Client: The target is the phosphocarrier protein HPr from Mycoplasmatota: MKSTVVKIIDPIGIHARPASKIANEASKYKSEITFIIDGRTANAKSLINLMALGAKTNNKIEIQAKGVDEDDAISGIEKVMKEVKLI

The starting antibody Fv is: VH: EVQLVQSGAEVKKPGASVKVSCKASGYTFTDYLMHWVRQAPGQGLEWIGYILPARGTTTYRRKFQGRVTMTADTSTSTVYMELSSLRSEDTAVYYCARLPFSRFDDGNSYWGQGTLVTVSS VL: DVQVTQSPSSLSASVGDRVTITCRSSQSIDPDDPFNTLSWYLHKPGKAPQLLIYEISNRASGVPDRFSGSGSGTDFTLTISSLQPEDFATYYCQQMDVDLGTFGQGTKVEIK

Consultant: Every structure and binding outcome here is a prediction from a modelled interface, not a measurement.

Client: Numbering sequentially along the antibody's heavy (H:) and light (L:) chains, the first candidate has isoleucine in place of H:Tyr32 and methionine in place of H:Arg55. The tyrosine grazes target Ile48; the arginine rests against target Ala52 and Gly54, near the similarly charged Lys56. Is predicted binding better, worse or the same?

Consultant: Worse, so the start remains the running best. No reliable pose emerges to explain why, and neither mutation can be singled out.

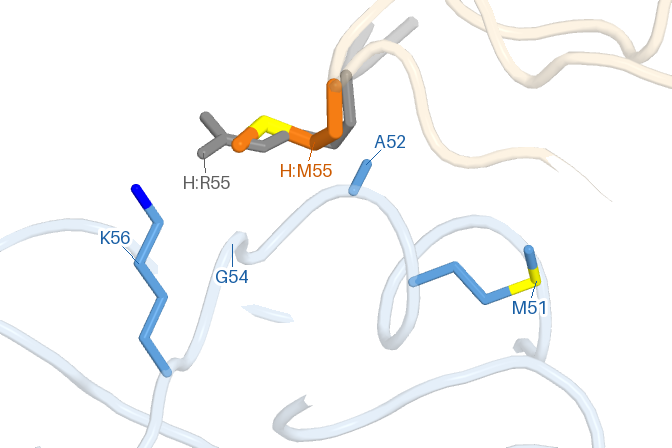
Methionine in place of H:Arg55 near target Ala52, Gly54 and Lys56, with the old side chain gray, the new one orange and target residues blue. Throughout, dashed lines are the polar contacts of just the one model drawn; the text counts only contacts that most of the models share.

Client: L:Asp99 forms a salt bridge with target Arg17. In which direction does glutamate in its place push predicted binding?

Consultant: Upward, making this the running best. Glutamate keeps the bridge and also packs against Arg17, while L:Val98 gains contact with target Ser20. The extra methylene probably adds reach and contact surface while preserving the charge.

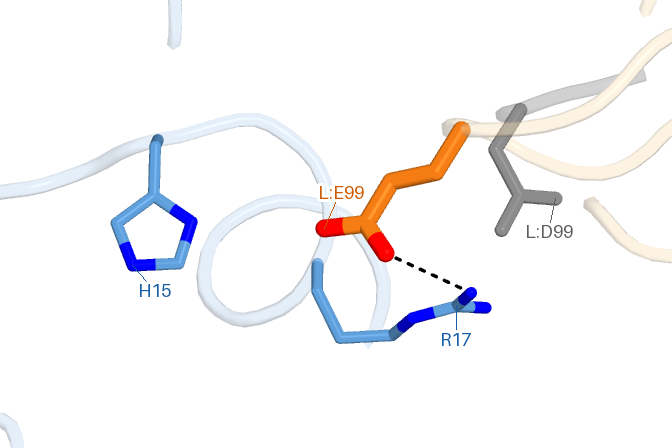
Glutamate in place of L:Asp99, beside target His15 and Arg17.

Client: Evaluate glutamate in place of H:Phe104, which has no steady target contact: better binder, worse or equivalent?

Consultant: A better predicted binder, and it carries forward. Glutamate touches and hydrogen-bonds to target Ser46, and H:Arg103 gains a hydrogen bond to target Ser27. These hydroxyls seem to favor polar partners.

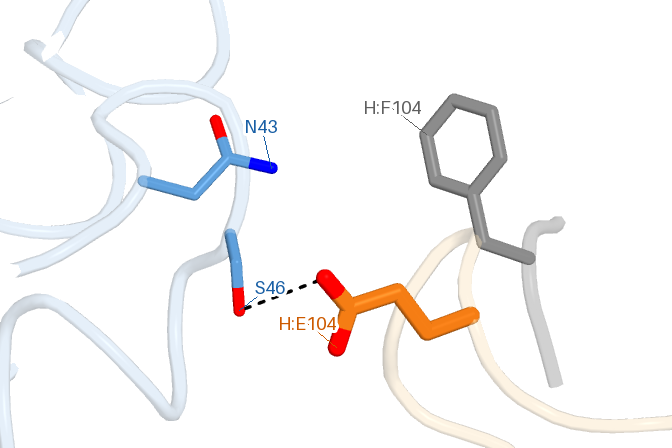
Glutamate in place of H:Phe104, beside target Asn43 and Ser46.

Client: L:Val98 nestles among target Ala16, Arg17, Ser20 and Leu47. Tell me whether tyrosine in its place gains or loses affinity.

Consultant: It loses a great deal of predicted affinity. Tyrosine hydrogen-bonds to target Lys21 but leaves Ala16 and Leu47, and both L:Asp97 and L:Glu99 lose their salt bridges to Arg17. The large ring probably displaces the loop.

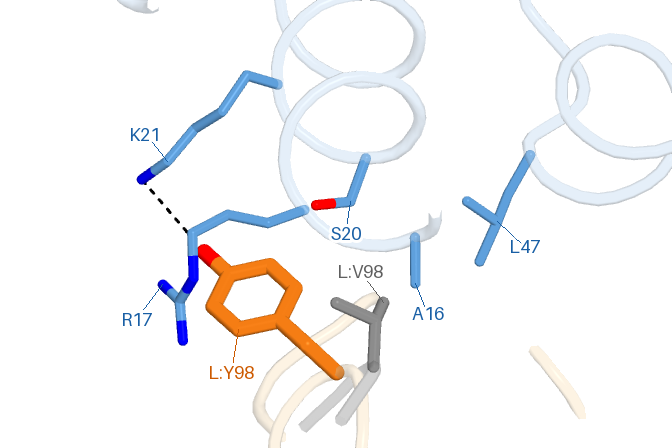
Tyrosine in place of L:Val98, with target Ala16, Arg17, Ser20, Lys21 and Leu47.

Client: How does binding shift, if at all, with isoleucine in place of H:Arg103, the hydrogen-bond partner of target Ser27?

Consultant: The prediction shifts downward. Isoleucine's side chain cannot make that bond, and it settles against target Ser46, where H:Glu104 loses its packing. That appears to be a poor trade.

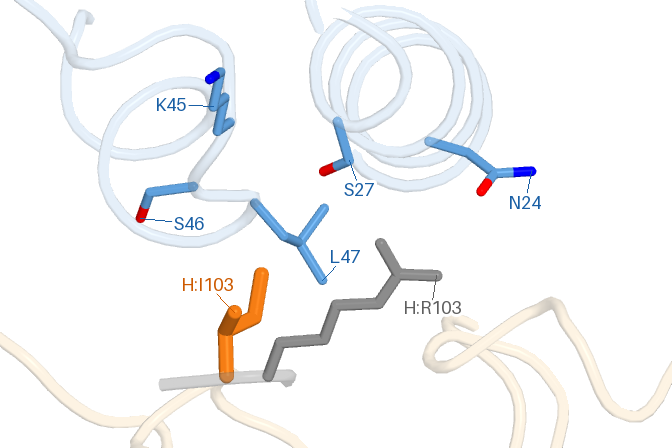
Isoleucine in place of H:Arg103, near target Ser27 and Ser46.

Client: Take tyrosine in place of H:Arg55 and methionine in place of L:Phe35. The arginine meets target Ala52 and Gly54; the phenylalanine covers target Ser20, Ala23, Asn24 and Leu47. Does the binder hold on any differently?

Consultant: Yes, its modelled hold is far weaker. Tyrosine keeps only Gly54, methionine keeps only Ser20 and Leu47, and H:Arg103 loses its bond to target Ser27. Both sites lose coverage, so either mutation could be responsible.

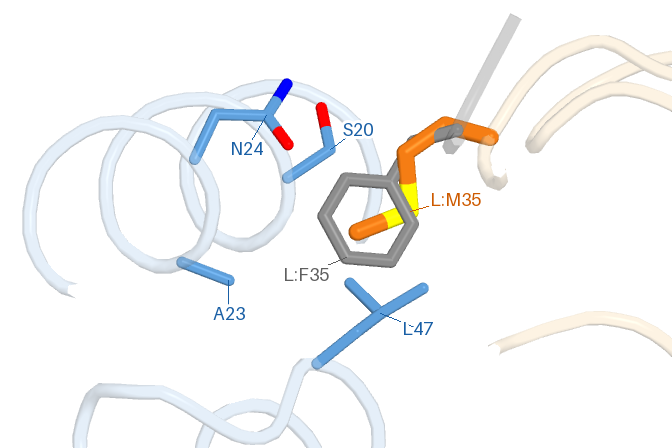
Methionine in place of L:Phe35, with target Ser20, Ala23, Asn24 and Leu47.

Client: What about just phenylalanine in place of H:Arg55, which lies against target Ala52 and Gly54? Is that better, worse or the same as the running best?

Consultant: It is predicted to be worse. The ring gives up both contacts and merely brushes target Met51, while L:Val98 loses target Leu47. Arginine's long, flexible chain may follow this surface more easily.

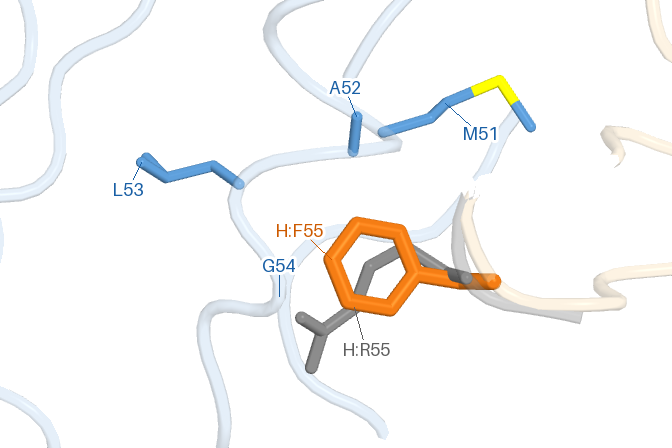
Phenylalanine in place of H:Arg55, near target Met51, Ala52 and Gly54.

Client: Which way does phenylalanine in place of L:Val98 push binding, given the valine's contacts with target Ala16, Arg17, Ser20 and Leu47?

Consultant: Sharply downward in the prediction, with no dependable pose to inspect. Since tyrosine also fares badly, bulk is a likelier problem than its hydroxyl.

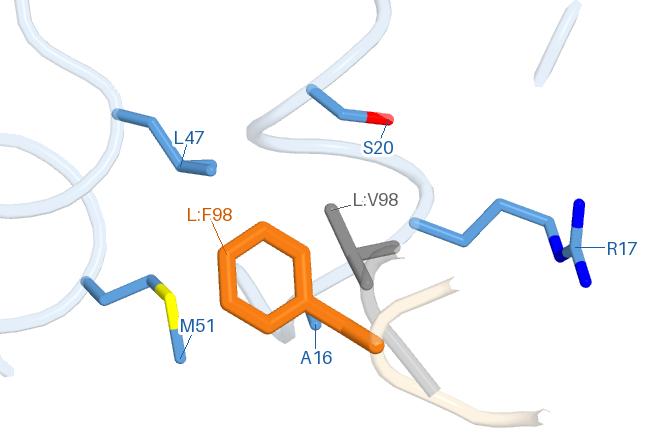
Phenylalanine in place of L:Val98, with target Ala16, Arg17, Ser20 and Leu47.

Client: Evaluate valine in place of H:Leu52 together with aspartate in place of L:Glu99. The leucine touches target Ile48, Met51 and Ala52; the glutamate packs and pairs with target Arg17.

Consultant: A worse predicted binder. Valine misses Ile48, aspartate keeps only the salt bridge, and L:Phe35 loses target Asn24. Undoing the earlier glutamate gain probably contributes, leaving valine's own effect uncertain.

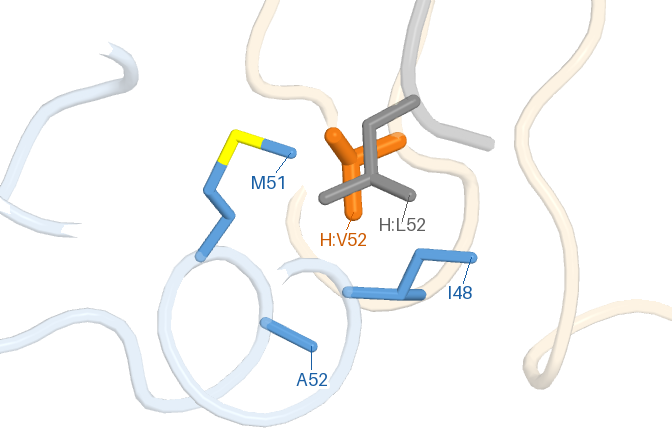
Valine in place of H:Leu52, beside target Ile48, Met51 and Ala52.

Client: L:Asp33 only skims target Asn24. Does lysine in its place gain or lose affinity?

Consultant: It loses predicted affinity heavily. Lysine packs against Asn24, but L:Phe35 loses that contact, and target Arg17 loses both its bridge to L:Asp97 and its packing with L:Val98. Reversing the charge may unsettle the acidic loops facing that arginine.

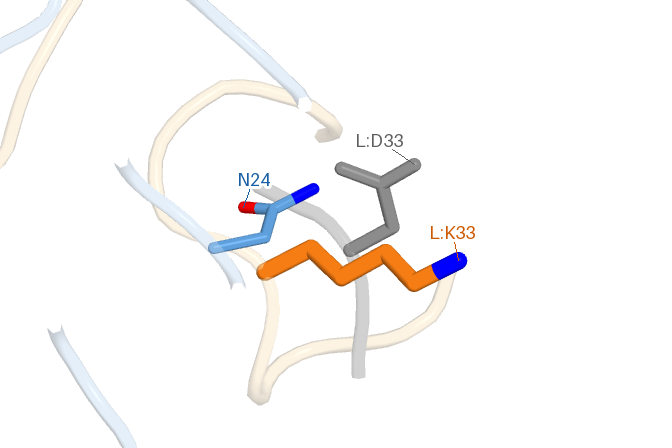
Lysine in place of L:Asp33, beside target Asn24.

Client: How does binding shift with tyrosine in place of L:Phe35, whose ring spans target Ser20, Ala23, Asn24 and Leu47?

Consultant: Predicted binding stays about level, and the running best keeps phenylalanine. Tyrosine covers the same residues, although L:Val98 loses Leu47. The shared ring seems to do the work.

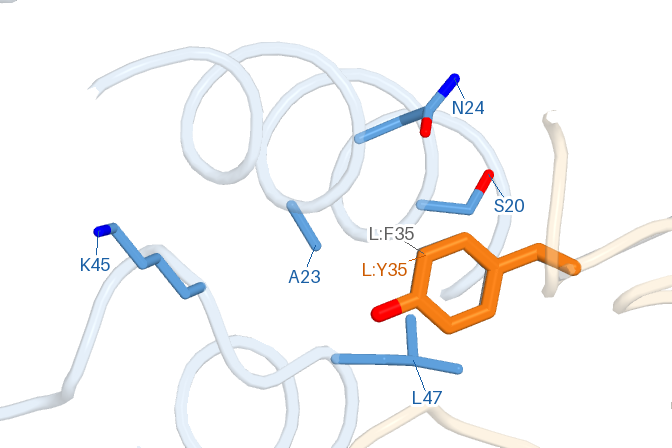
Tyrosine in place of L:Phe35, with target Ser20, Ala23, Asn24 and Leu47.

Client: Consider tyrosine in place of H:Glu104, which bonds to target Ser46, plus glutamine in place of L:Val98, which contacts target Ala16, Arg17, Ser20 and Leu47. Does this candidate hold on differently?

Consultant: Yes, it is expected to hold far less well. Its pose is too uncertain to show contacts. Both mutations replace apparently useful residues, and their effects cannot be separated.

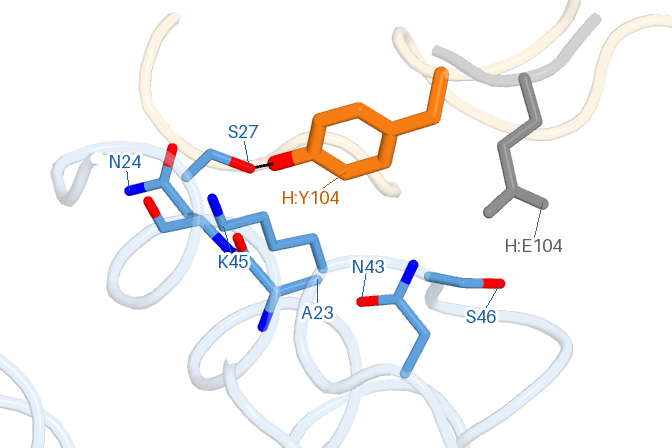
Tyrosine in place of H:Glu104, near target Ser27, Asn43, Lys45 and Ser46.

Client: Is glycine in place of H:Asp31, with histidine in place of L:Pro34, better, worse or the same? The aspartate hardly reaches target Ile48, and the proline just grazes target Asn24.

Consultant: Better in the prediction, so both join the running best. Glycine still only brushes Ile48, while histidine makes a backbone hydrogen bond to Asn24. L:Asp33 also bonds to Asn24 in this design. Replacing proline frees a backbone NH and may let the loop adjust, but neither mutation is tested alone.

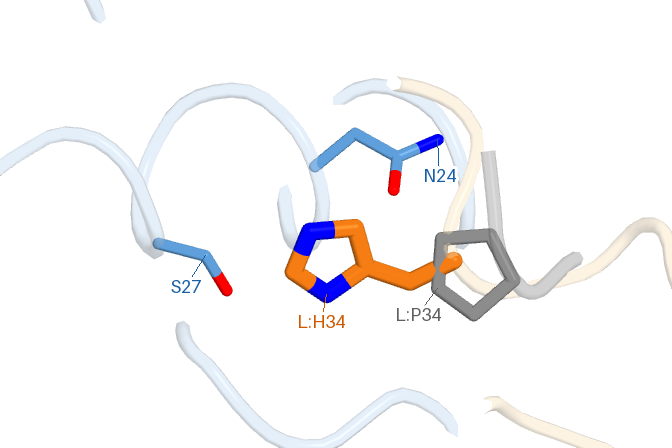
Histidine in place of L:Pro34, beside target Asn24 and Ser27.

Client: H:Phe101 leans on target Leu47, and L:Asp33 has that bond to target Asn24. In which direction does tyrosine in place of each push binding?

Consultant: Downward, as modelled. H:Tyr101 keeps Leu47, L:Tyr33 bonds to target Ser20 and packs against it and Asn24, and L:Asp32 gains a backbone bond to Asn24. These contacts do not explain the decline.

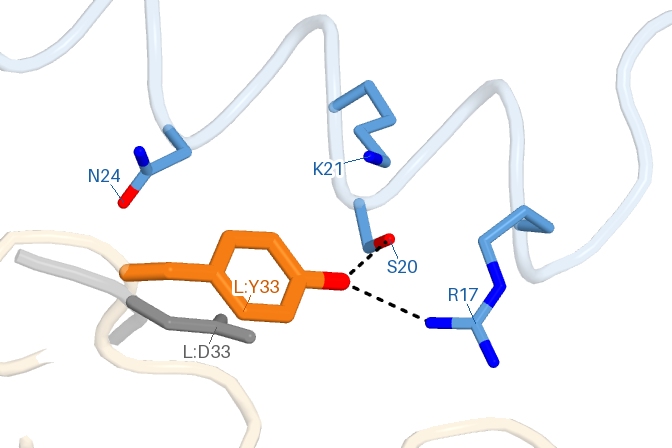
Tyrosine in place of L:Asp33, with target Arg17, Ser20, Lys21 and Asn24.

Client: Evaluate leucine in place of L:Phe35 with alanine in place of L:Glu99. The ring covers target Ser20, Ala23, Asn24 and Leu47; the glutamate packs and pairs with target Arg17.

Consultant: A far worse predicted binder. Leucine misses Ala23, alanine scarcely reaches Arg17, and L:His34 loses its backbone bond to Asn24. The missing salt bridge and reduced packing may both contribute.

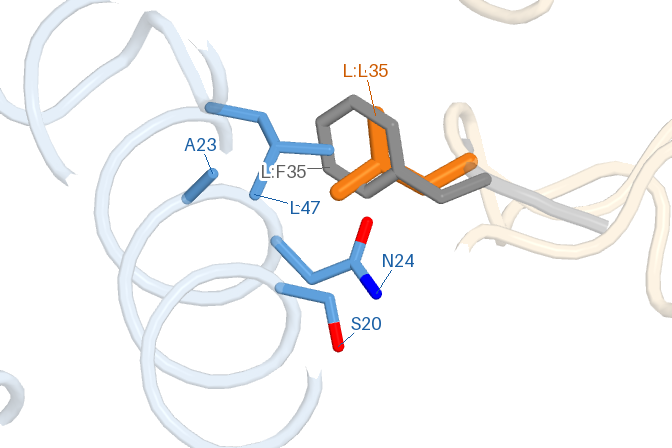
Leucine in place of L:Phe35, with target Ser20, Ala23, Asn24 and Leu47.

Client: Which design is best overall?

Consultant: The one with glutamate in place of both L:Asp99 and H:Phe104, glycine in place of H:Asp31 and histidine in place of L:Pro34. Its interface is confidently modelled, and it is predicted to bind far better than the start: VH: EVQLVQSGAEVKKPGASVKVSCKASGYTFTGYLMHWVRQAPGQGLEWIGYILPARGTTTYRRKFQGRVTMTADTSTSTVYMELSSLRSEDTAVYYCARLPFSREDDGNSYWGQGTLVTVSS VL: DVQVTQSPSSLSASVGDRVTITCRSSQSIDPDDHFNTLSWYLHKPGKAPQLLIYEISNRASGVPDRFSGSGSGTDFTLTISSLQPEDFATYYCQQMDVELGTFGQGTKVEIK

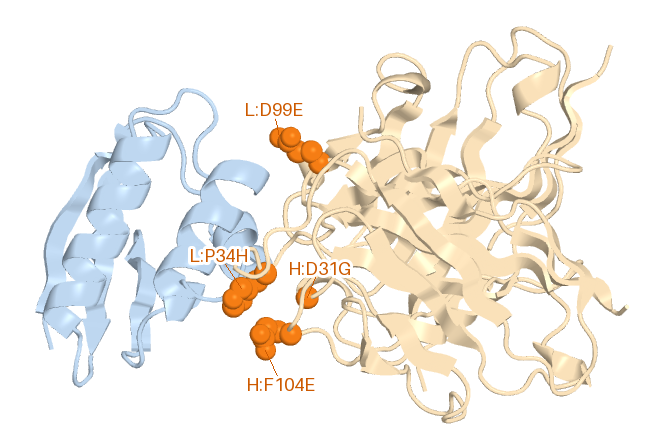
The final complex, with the target pale blue, the binder pale orange and side chains that differ from the start as orange spheres.

Client: What does this target want from a binder?

Consultant: Around target Arg17, the predictions favor acids, L:Asp97 and the longer L:Glu99, with compact L:Val98 between them. They favor an aromatic ring at L:35, phenylalanine or tyrosine, over target Ser20, Ala23, Asn24 and Leu47, with hydrogen bonds to Asn24 from L:Asp33 and L:His34.

The heavy chain supplies hydrophobic packing: H:Leu33 on target Ile48, H:Leu52 on target Met51 and Ala52, and H:Phe101 on target Leu47, though none is varied alone. Flexible H:Arg55 covers target Ala52 and Gly54. Polar H:Arg103 and H:Glu104 are also favored, although their bonds to the target's serines are not among the final model's contacts.

The predictions argue against rings at L:98 or H:55, lysine at L:33, and mutations that gain a local contact at the cost of the salt bridges to target Arg17.